The target is a bacterial thioesterase with the sequence: MFVSEVKVRGYHLDIYQHVNNARYLEFLEEARWSFFEQYPLVQTVHKSNYAFVLVNININYRRPAFVNEVIEIRTQVSRIGNRSCTIHQALVLKGTDTLVADADVTFCVLDQDQHVAVPIEGDIRELLTTMSSKDS

The starting design is a 71-residue minibinder with the sequence: MSERLRDFEAVAARLLGAERYPDPTVAPTPTLPDNGEPYRVTVVLRDKDGDVLGTVNVKGASEAAFRAAVN

Modelled complex:
């Protein structure tokens, strides 16, 4: 499980004085990039002219977040399938067990030359497996 | 302060990689809650032929959490 943080700022808020729903998607995105940066995953995908493509995001909002709250984002590989991988992310109010939101983010690997999804295998699968076993 | 408001559909479309496809469509399908039911929204990205390229599903556990999600 990879852990990162975000502090809620005024520019994250909507007219209701809590975090806008689009910002939650961006918080999840940044946390996934921070997680991936711990491994040569992006470089390995680029060697074959492949790209990650998100195909599904399921997000559940549990409570609003407010300015000056610190959200701890817990990111982990939850499933490695033949053609897809799922990342589970939980947003927790730092210093508590209070769940703000949680999500399952599913991606596949696109061959950018052929424009088709490819099986997750070889070096890419090995890296994702390492990322799963270290944090699970 | 941000000069532009980001909206949920635009961020969802970007995350799903809409820029990779010619003439994609993005269609939100919000569902208002019944008694005791959580709020939900689905954003669907489709190609020019109508085939689904990706989805974002949002579900609120309460009215307050859901309003934060969709506003």
């Amino acid at each position: 499980m990879f852990v990162s943080e975000v502090k809620v700022r005024g520019y994250h808020l909507d007219i209701y004085q809590h975090v806008n729903n689009a910002r939650y998607l961006e918080f999840l995105e940044e946390a996934r990039w921070s997680f991936f940066e711990q491994y040569p995953l992006v470089q390995t995908v680029h060697k074959s002219n492949y790209a990650f493509v998100l195909v599904n995001i399921n997000i559940n909002y549990r409570r609003p977040a407010f300015v000056n709250e610190v959200i701890e984002i817990r990111t982990q590989v939850s499933r490695i399938g033949n053609r897809s991988c799922t990342i589970h992310q939980a947003l927790v109010l730092k210093g508590t067990d209070t769940l703000v939101a949680d999500a399952d983010v599913t991606f596949c690997v696109l061959d950018q030359d052929q424009h088709v999804a490819v099986p997750i295998e070889g070096d890419i699968r090995e890296l994702l497996t390492t990322m799963s076993s270290k944090d699970s | 302060m941000s000069e532009r408001l980001r909206d949920f559909e635009a961020v969802a479309a970007r995350l799903l990689g809409a820029e990779r496809y010619p003439d994609p469509t993005v269609a939100p399908t919000p569902t208002l809650p019944d008694n005791g039911e959580p709020y939900r929204v689905t954003v669907v990205l489709r190609d020019k032929d109508g085939d689904v390229l990706g989805t974002v599903n949002v579900k609120g556990a309460s009215e307050a959490a859901f309003r934060a999600a969709v506003n």

All structures and binding effects described here are computed predictions rather than measurements.

The first variant carries the binder mutation R20Y, which the model predicts sharply lowers affinity. In the starting design, Arg20 reaches from a loop to pack against target Val53 and hydrogen-bond to target Gln112. With tyrosine there, the binder cannot be placed reliably, so the cause of the loss is unclear. The starting design is retained.

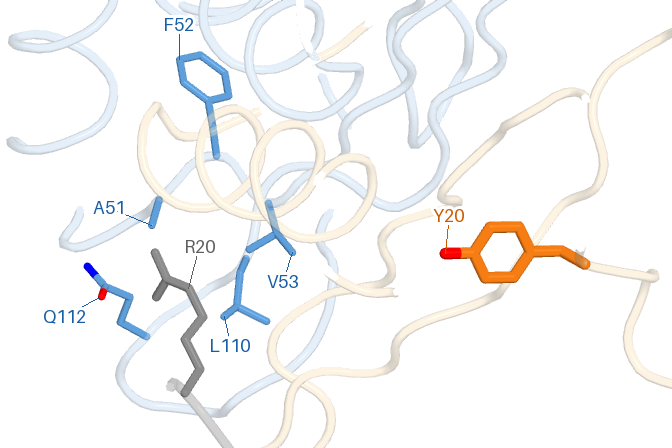
R20Y overlaid on the earlier pose near target Val53 and Gln112, with the old side chain in gray, the new one in orange and target residues in blue. These views use one predicted model apiece and draw its polar contacts as dashes; a bond that most other predictions lack is treated as absent in the text.

After A69Q and N71Y, the predicted interaction is essentially undisturbed. In the binder's second helix, Gln69 keeps the backbone hydrogen bond to target Asn21 and extends its packing from target Tyr61 to Asn21 and Tyr24. At the C-terminus, Tyr71 only grazes target Tyr16 and loses the backbone hydrogen bond to target Asn20. The two effects may cancel, and neither mutation is kept.

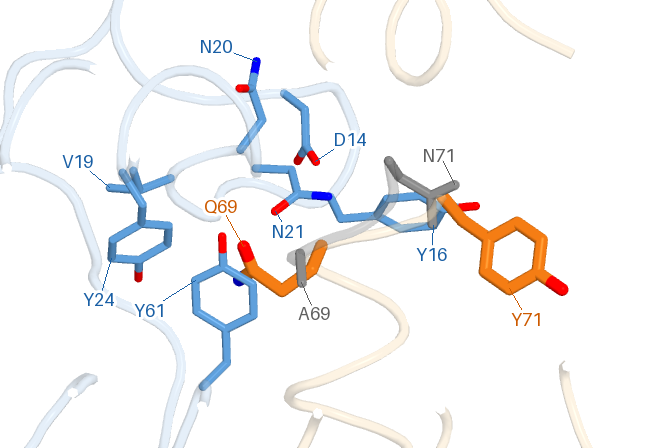
A69Q and N71Y beside target Tyr16, Asn20, Asn21, Tyr24 and Tyr61.

With V56S in place, the binder is predicted to fall far short of the best design so far. Val56 lies in the binder's third strand, which pairs with a target strand, and rests against target Ile57. The serine variant has no dependable bound structure. A small polar side chain is probably a poor partner for this hydrophobic surface, and valine stays.

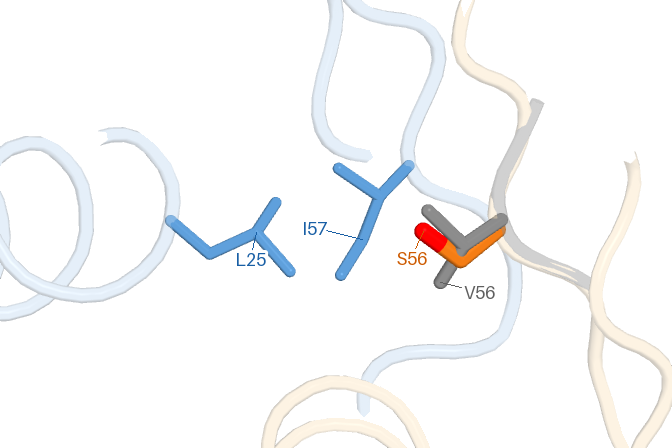
V56S with target Leu25 and Ile57.

A69F counts as a large gain in predicted binding and gives the new best design so far. Phe69 preserves alanine's backbone hydrogen bond to target Asn21 and its contact with target Tyr61, and now also packs against Asn21. The broad ring plausibly fills space that a methyl group leaves open. The gain comes despite lost contacts elsewhere, between binder Val11, Leu15 and Val58 and target Ala22, Ile57 and Tyr61, respectively.

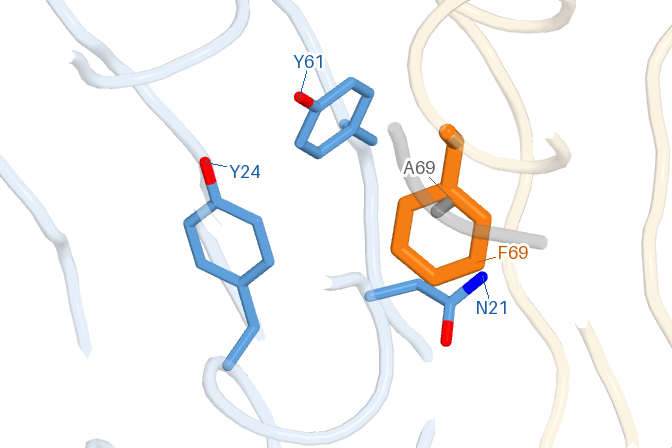
A69F among target Asn21, Tyr24 and Tyr61.

The combination of L15N and V56F is likely a major setback for modelled binding. Leu15, in the binder's first helix, lies against target Leu25 and Glu29, while binder Val56 meets target Ile57. The variant yields no trustworthy complex and is dropped. Asparagine may weaken the nonpolar packing and phenylalanine may crowd the paired strands, but their effects cannot be separated.

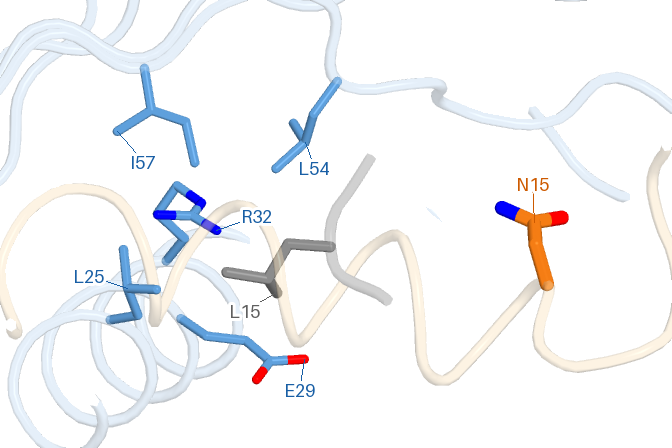
L15N overlaid on the earlier pose, with target Leu25, Glu29 and Ile57.

Together, D7Q and F8L are predicted to impair binding. Both lie in the binder's first helix. Asp7 packs against target Ala22 and forms a salt bridge with target Arg23, whereas neutral Gln7 hydrogen-bonds to target Asn20. Leu8 only brushes target Asn21, Ala22 and Leu25, which Phe8 covers. Contacts form further along the helix, but packing against target Arg62 and Pro64 is lost. Either the missing charge or the missing ring could be responsible, and the pair is discarded.

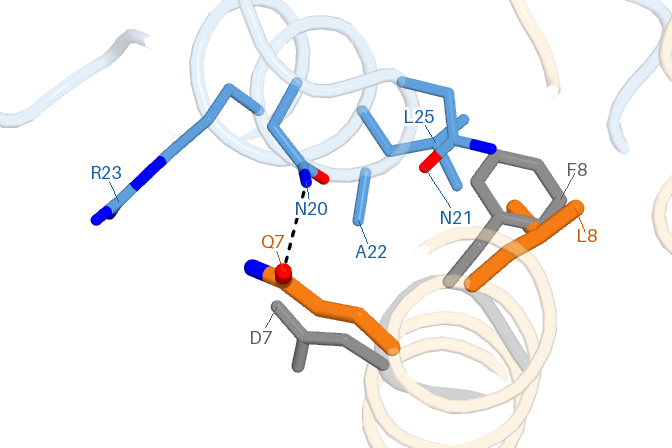
D7Q and F8L facing target Asn20, Asn21, Ala22, Arg23 and Leu25.

According to the model, R4W probably lowers affinity by a wide margin. Arg4, near the start of the binder's first helix, packs against target Asp14 and Tyr16 and makes a salt bridge with Asp14. Tryptophan gives up these contacts and lies against target Asn21 instead. The result suggests that charge pairing matters more here than added hydrophobic area, and arginine is retained.

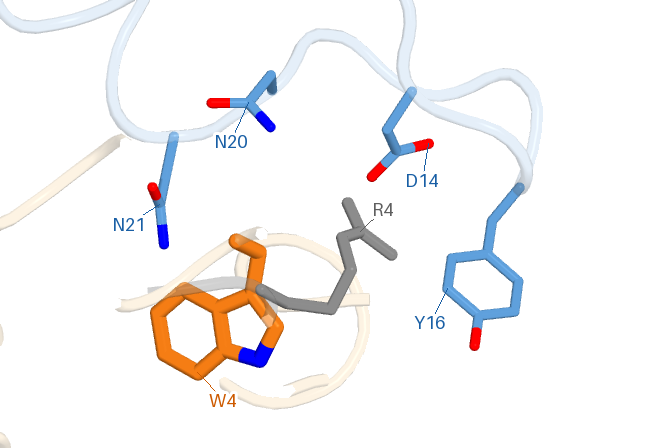
R4W near target Asp14, Tyr16, Asn20 and Asn21.

As a result of F69L, the computed interaction is severely undermined. Leu69 makes only glancing contact with target Asn21, losing phenylalanine's backbone hydrogen bond to that residue and its packing against target Tyr61. Binder Ala61 and Ala65 also lose their packing against target Arg62. Hydrophobicity alone therefore seems insufficient, perhaps because leucine lacks the reach and flat face of the ring. Phe69 stays in the binder.

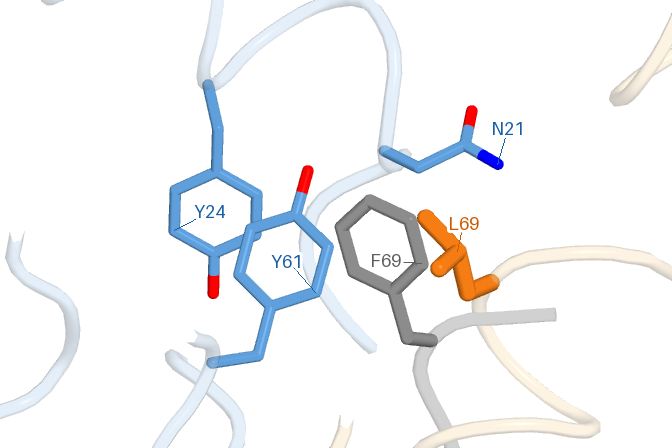
F69L with target Asn21, Tyr24 and Tyr61.

With L15S and L16F in place, the binder is expected to bind far more weakly than the best design so far. The two leucines present a continuous nonpolar surface, with Leu15 against target Leu25 and Glu29 and Leu16 against target Leu54 and Val55. No reliable binding mode emerges for the variant, which is set aside. Serine may remove needed packing, phenylalanine may fit poorly, or both.

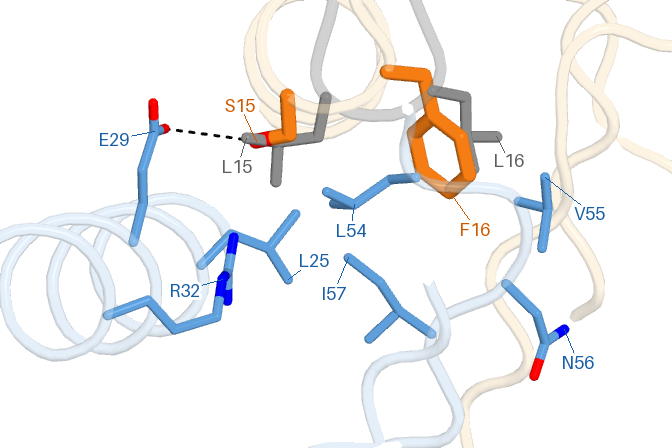
L15S and L16F beside target Leu25, Glu29, Leu54 and Val55.

The pair L16M and V56M rates as a large loss in predicted binding. Met16 retains leucine's contact with target Leu54 but not with Val55. Met56 still meets target Ile57 and also reaches target Leu25, while binder Val58 loses its packing against target Ile59. Both mutations preserve hydrophobicity, so side-chain shape probably matters at one or both positions. Neither is carried forward.

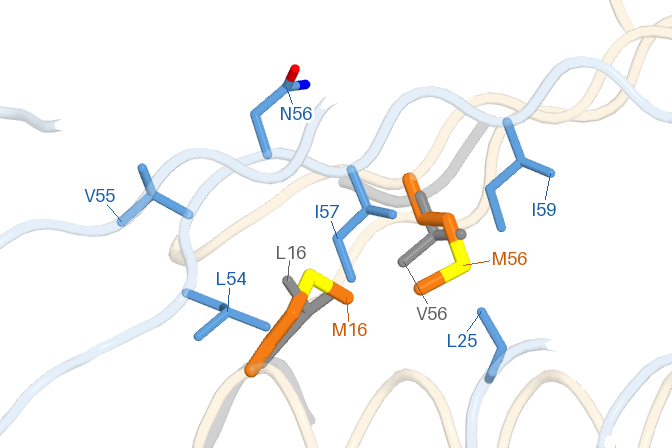
L16M and V56M with target Leu25, Leu54, Val55, Ile57 and Ile59.

Introducing G60F and A68R is likely an improvement in modelled binding, and this variant becomes the best design so far. In the binder's third strand, Phe60 packs against target Tyr61, which glycine scarcely reaches. In the second helix, Arg68 exchanges alanine's contact with target Pro64 for one with target Tyr16. Nearby, binder Val58 regains target Tyr61, while binder Ala65 loses packing and Phe69 loses its backbone hydrogen bond. Better coverage of the two target tyrosines may explain the gain, though neither mutation is tested alone.

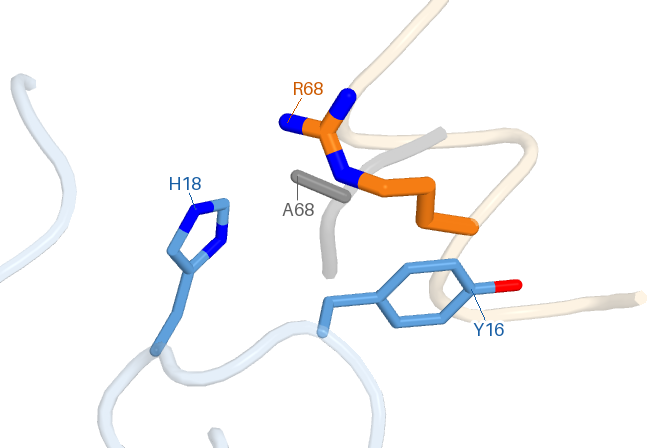
A68R near target Tyr16 and His18, with the old binder overlaid on the new pose.

D7E with K59T probably makes no difference to predicted binding. Glu7 preserves the salt bridge with target Arg23 and trades packing against target Ala22 for a hydrogen bond to target Asn20. Thr59, like lysine, contacts target Asn60 and forms backbone hydrogen bonds with target Ile59 and Tyr61. Conserved charge and strand pairing would account for the tolerance. The design is left unchanged.

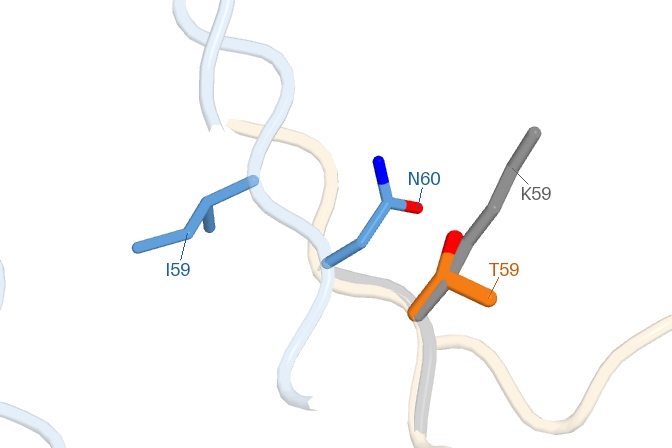
K59T alongside target Ile59 and Asn60.

The model indicates that Y39P and V58A together probably boost affinity, and both are carried forward. Binder position 39 lies in a loop and has no persistent target contact as either residue. In the third strand, Ala58 keeps valine's contact with target Tyr61 but not with Ile59. Elsewhere, binder Asp7 gains a hydrogen bond to target Asn20, and binder Leu15 regains target Ile57. Proline might stiffen the loop, or alanine might let the binder settle closer, but the contacts do not establish a cause.

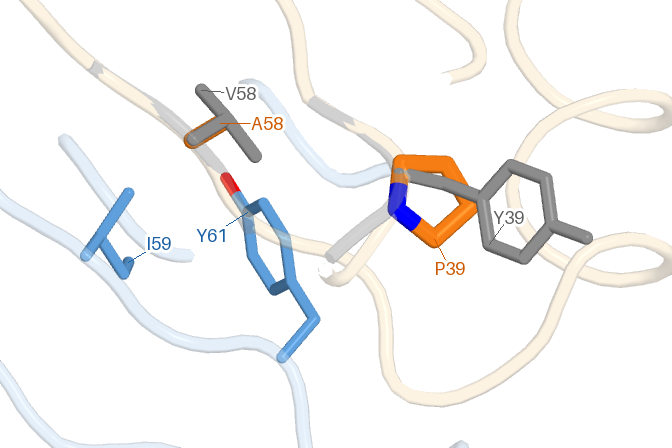
V58A and Y39P, shown with target Ile59 and Tyr61.

Following L16I and A58Y, the predicted interaction is greatly weakened. Beforehand, binder Leu16 meets target Leu54 and Val55, and binder Ala58 meets target Tyr61. Afterwards, the model cannot settle on a credible complex. Tyrosine may be too large for a site that accepts alanine and valine, and β-branched isoleucine may suit the helix less well than leucine. Both mutations are rejected.

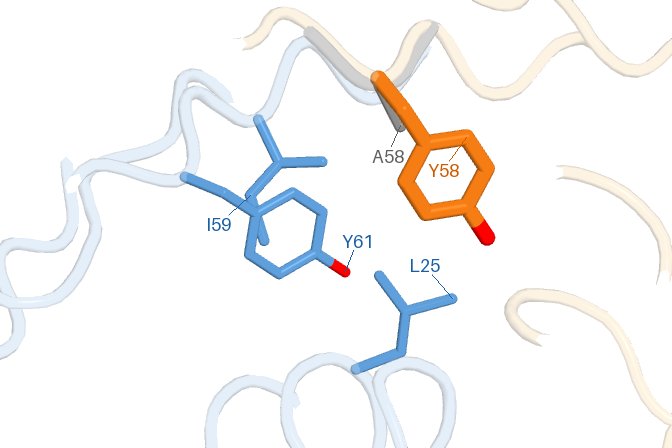
A58Y near target Leu25, Ile59 and Tyr61.

With N57Q and R68M in place, the binder appears to match the best design so far in computed affinity. Gln57 loses asparagine's hydrogen bonds to target Asn56 and Asn58 but maintains backbone pairing with target Ile57 and Ile59. Met68 lies against target Tyr16 as arginine does. This suggests that binder position 57 works mainly through its backbone, and position 68 through reach more than charge. Neither mutation is adopted.

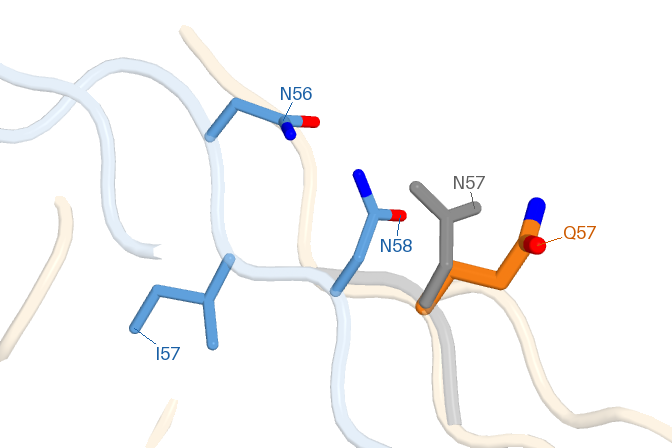
N57Q opposite target Asn56, Ile57 and Asn58.

R20W with T55S is best described as neutral for predicted binding. In the best design so far, binder Arg20 only skims target Ala51, Phe52, Val53 and Leu110, whereas Trp20 packs against Leu110. Ser55 reproduces threonine's backbone pairing with target Val55 and Ile57 and its hydrogen bond to target Asn56. The contrast with R20Y argues against a general ban on aromatic residues in this loop and may reflect the changed background. The variant is not retained.

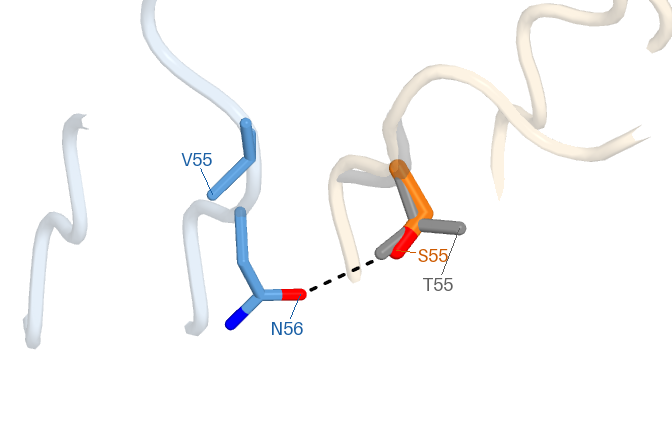
T55S next to target Val55 and Asn56.

Combining F8W with T55S likely leaves modelled affinity about level. Trp8 covers target Asn21, Ala22 and Leu25 as phenylalanine does and adds a hydrogen bond to target Tyr61, while Ser55 again preserves the strand contacts. Binder Val11 and Leu16, however, lose contact with target Ala22 and Leu54, respectively, which may offset the new bond. The best design so far stands.

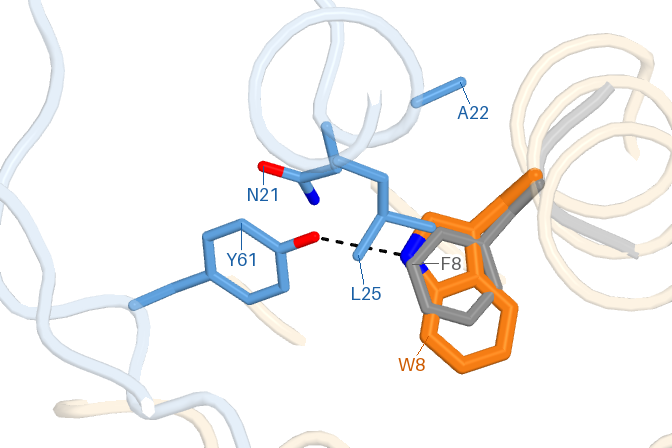
F8W among target Asn21, Ala22, Leu25 and Tyr61.

V11I is predicted to have no appreciable effect on binding. In the binder's first helix, isoleucine contacts target Ala22, Leu25 and Glu26 just as valine does. Binder Arg4 gains packing against target Asn20, and binder Asp7 loses it against target Ala22. The site seems to accommodate the extra carbon without benefiting from it, and valine is kept.

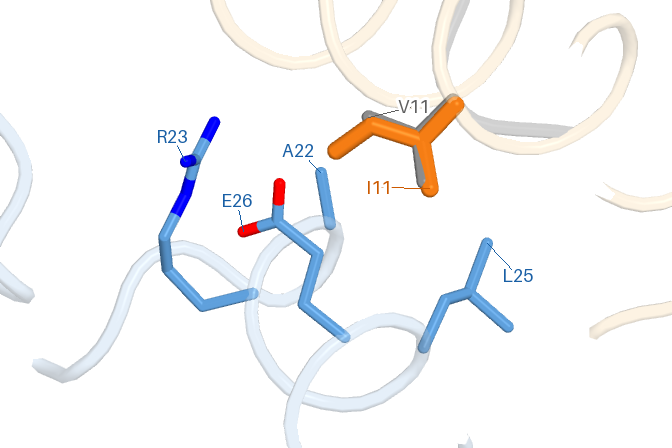
V11I facing target Ala22, Arg23, Leu25 and Glu26.

The best design overall carries Y39P, V58A, G60F, A68R and A69F. It is predicted to bind far better than the starting design, and its interface is modelled with confidence.

Its sequence is: MSERLRDFEAVAARLLGAERYPDPTVAPTPTLPDNGEPPRVTVVLRDKDGDVLGTVNAKFASEAAFRRFVN

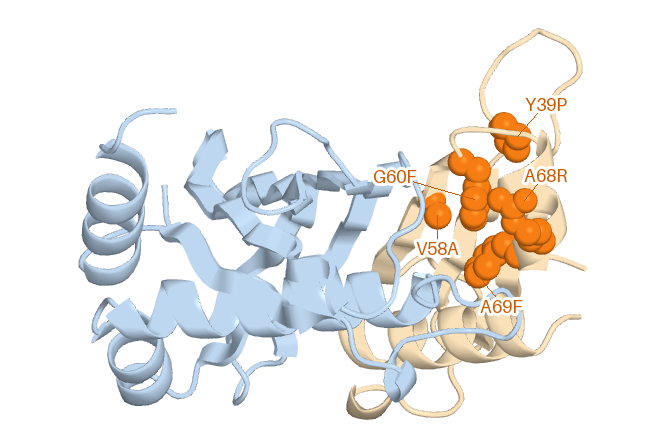
The final complex, with the target in pale blue, the binder in pale orange and side chains that differ from the start as orange spheres.

For this target, the predictions favor a binder whose residues 55 to 61 pair through the backbone with target Val55, Ile57, Ile59 and Tyr61. Binder positions 55, 57 and 59 tolerate the polar replacements tried. Positions 56 and 58 do best with compact nonpolar side chains, valine and alanine in the best design. The clearest single gain is phenylalanine at binder position 69, against target Asn21. An aromatic residue at 60 and a long side chain at 68, reaching target Tyr61 and Tyr16, are favored as a pair, as are Pro39 and Ala58.

Along the binder's first helix, the predictions favor arginine at 4 for target Asp14, an acidic residue at 7 for target Arg23, an aromatic ring at 8, and valine or isoleucine at 11. Leucines at 15 and 16 cover the hydrophobic surface formed by target Leu25, Leu54, Val55 and Ile57. Binder Arg14 forms salt bridges with target Glu26 and Glu29, although no variant tests it.

On the evidence of single mutations, the predictions argue against tryptophan at binder position 4, serine at 56, leucine at 69 and, at least in the starting design, tyrosine at 20. Paired mutations argue less directly against polar residues at 15, replacement of Leu16, larger side chains at 56, tyrosine at 58, and removing the charge at 7 along with the ring at 8.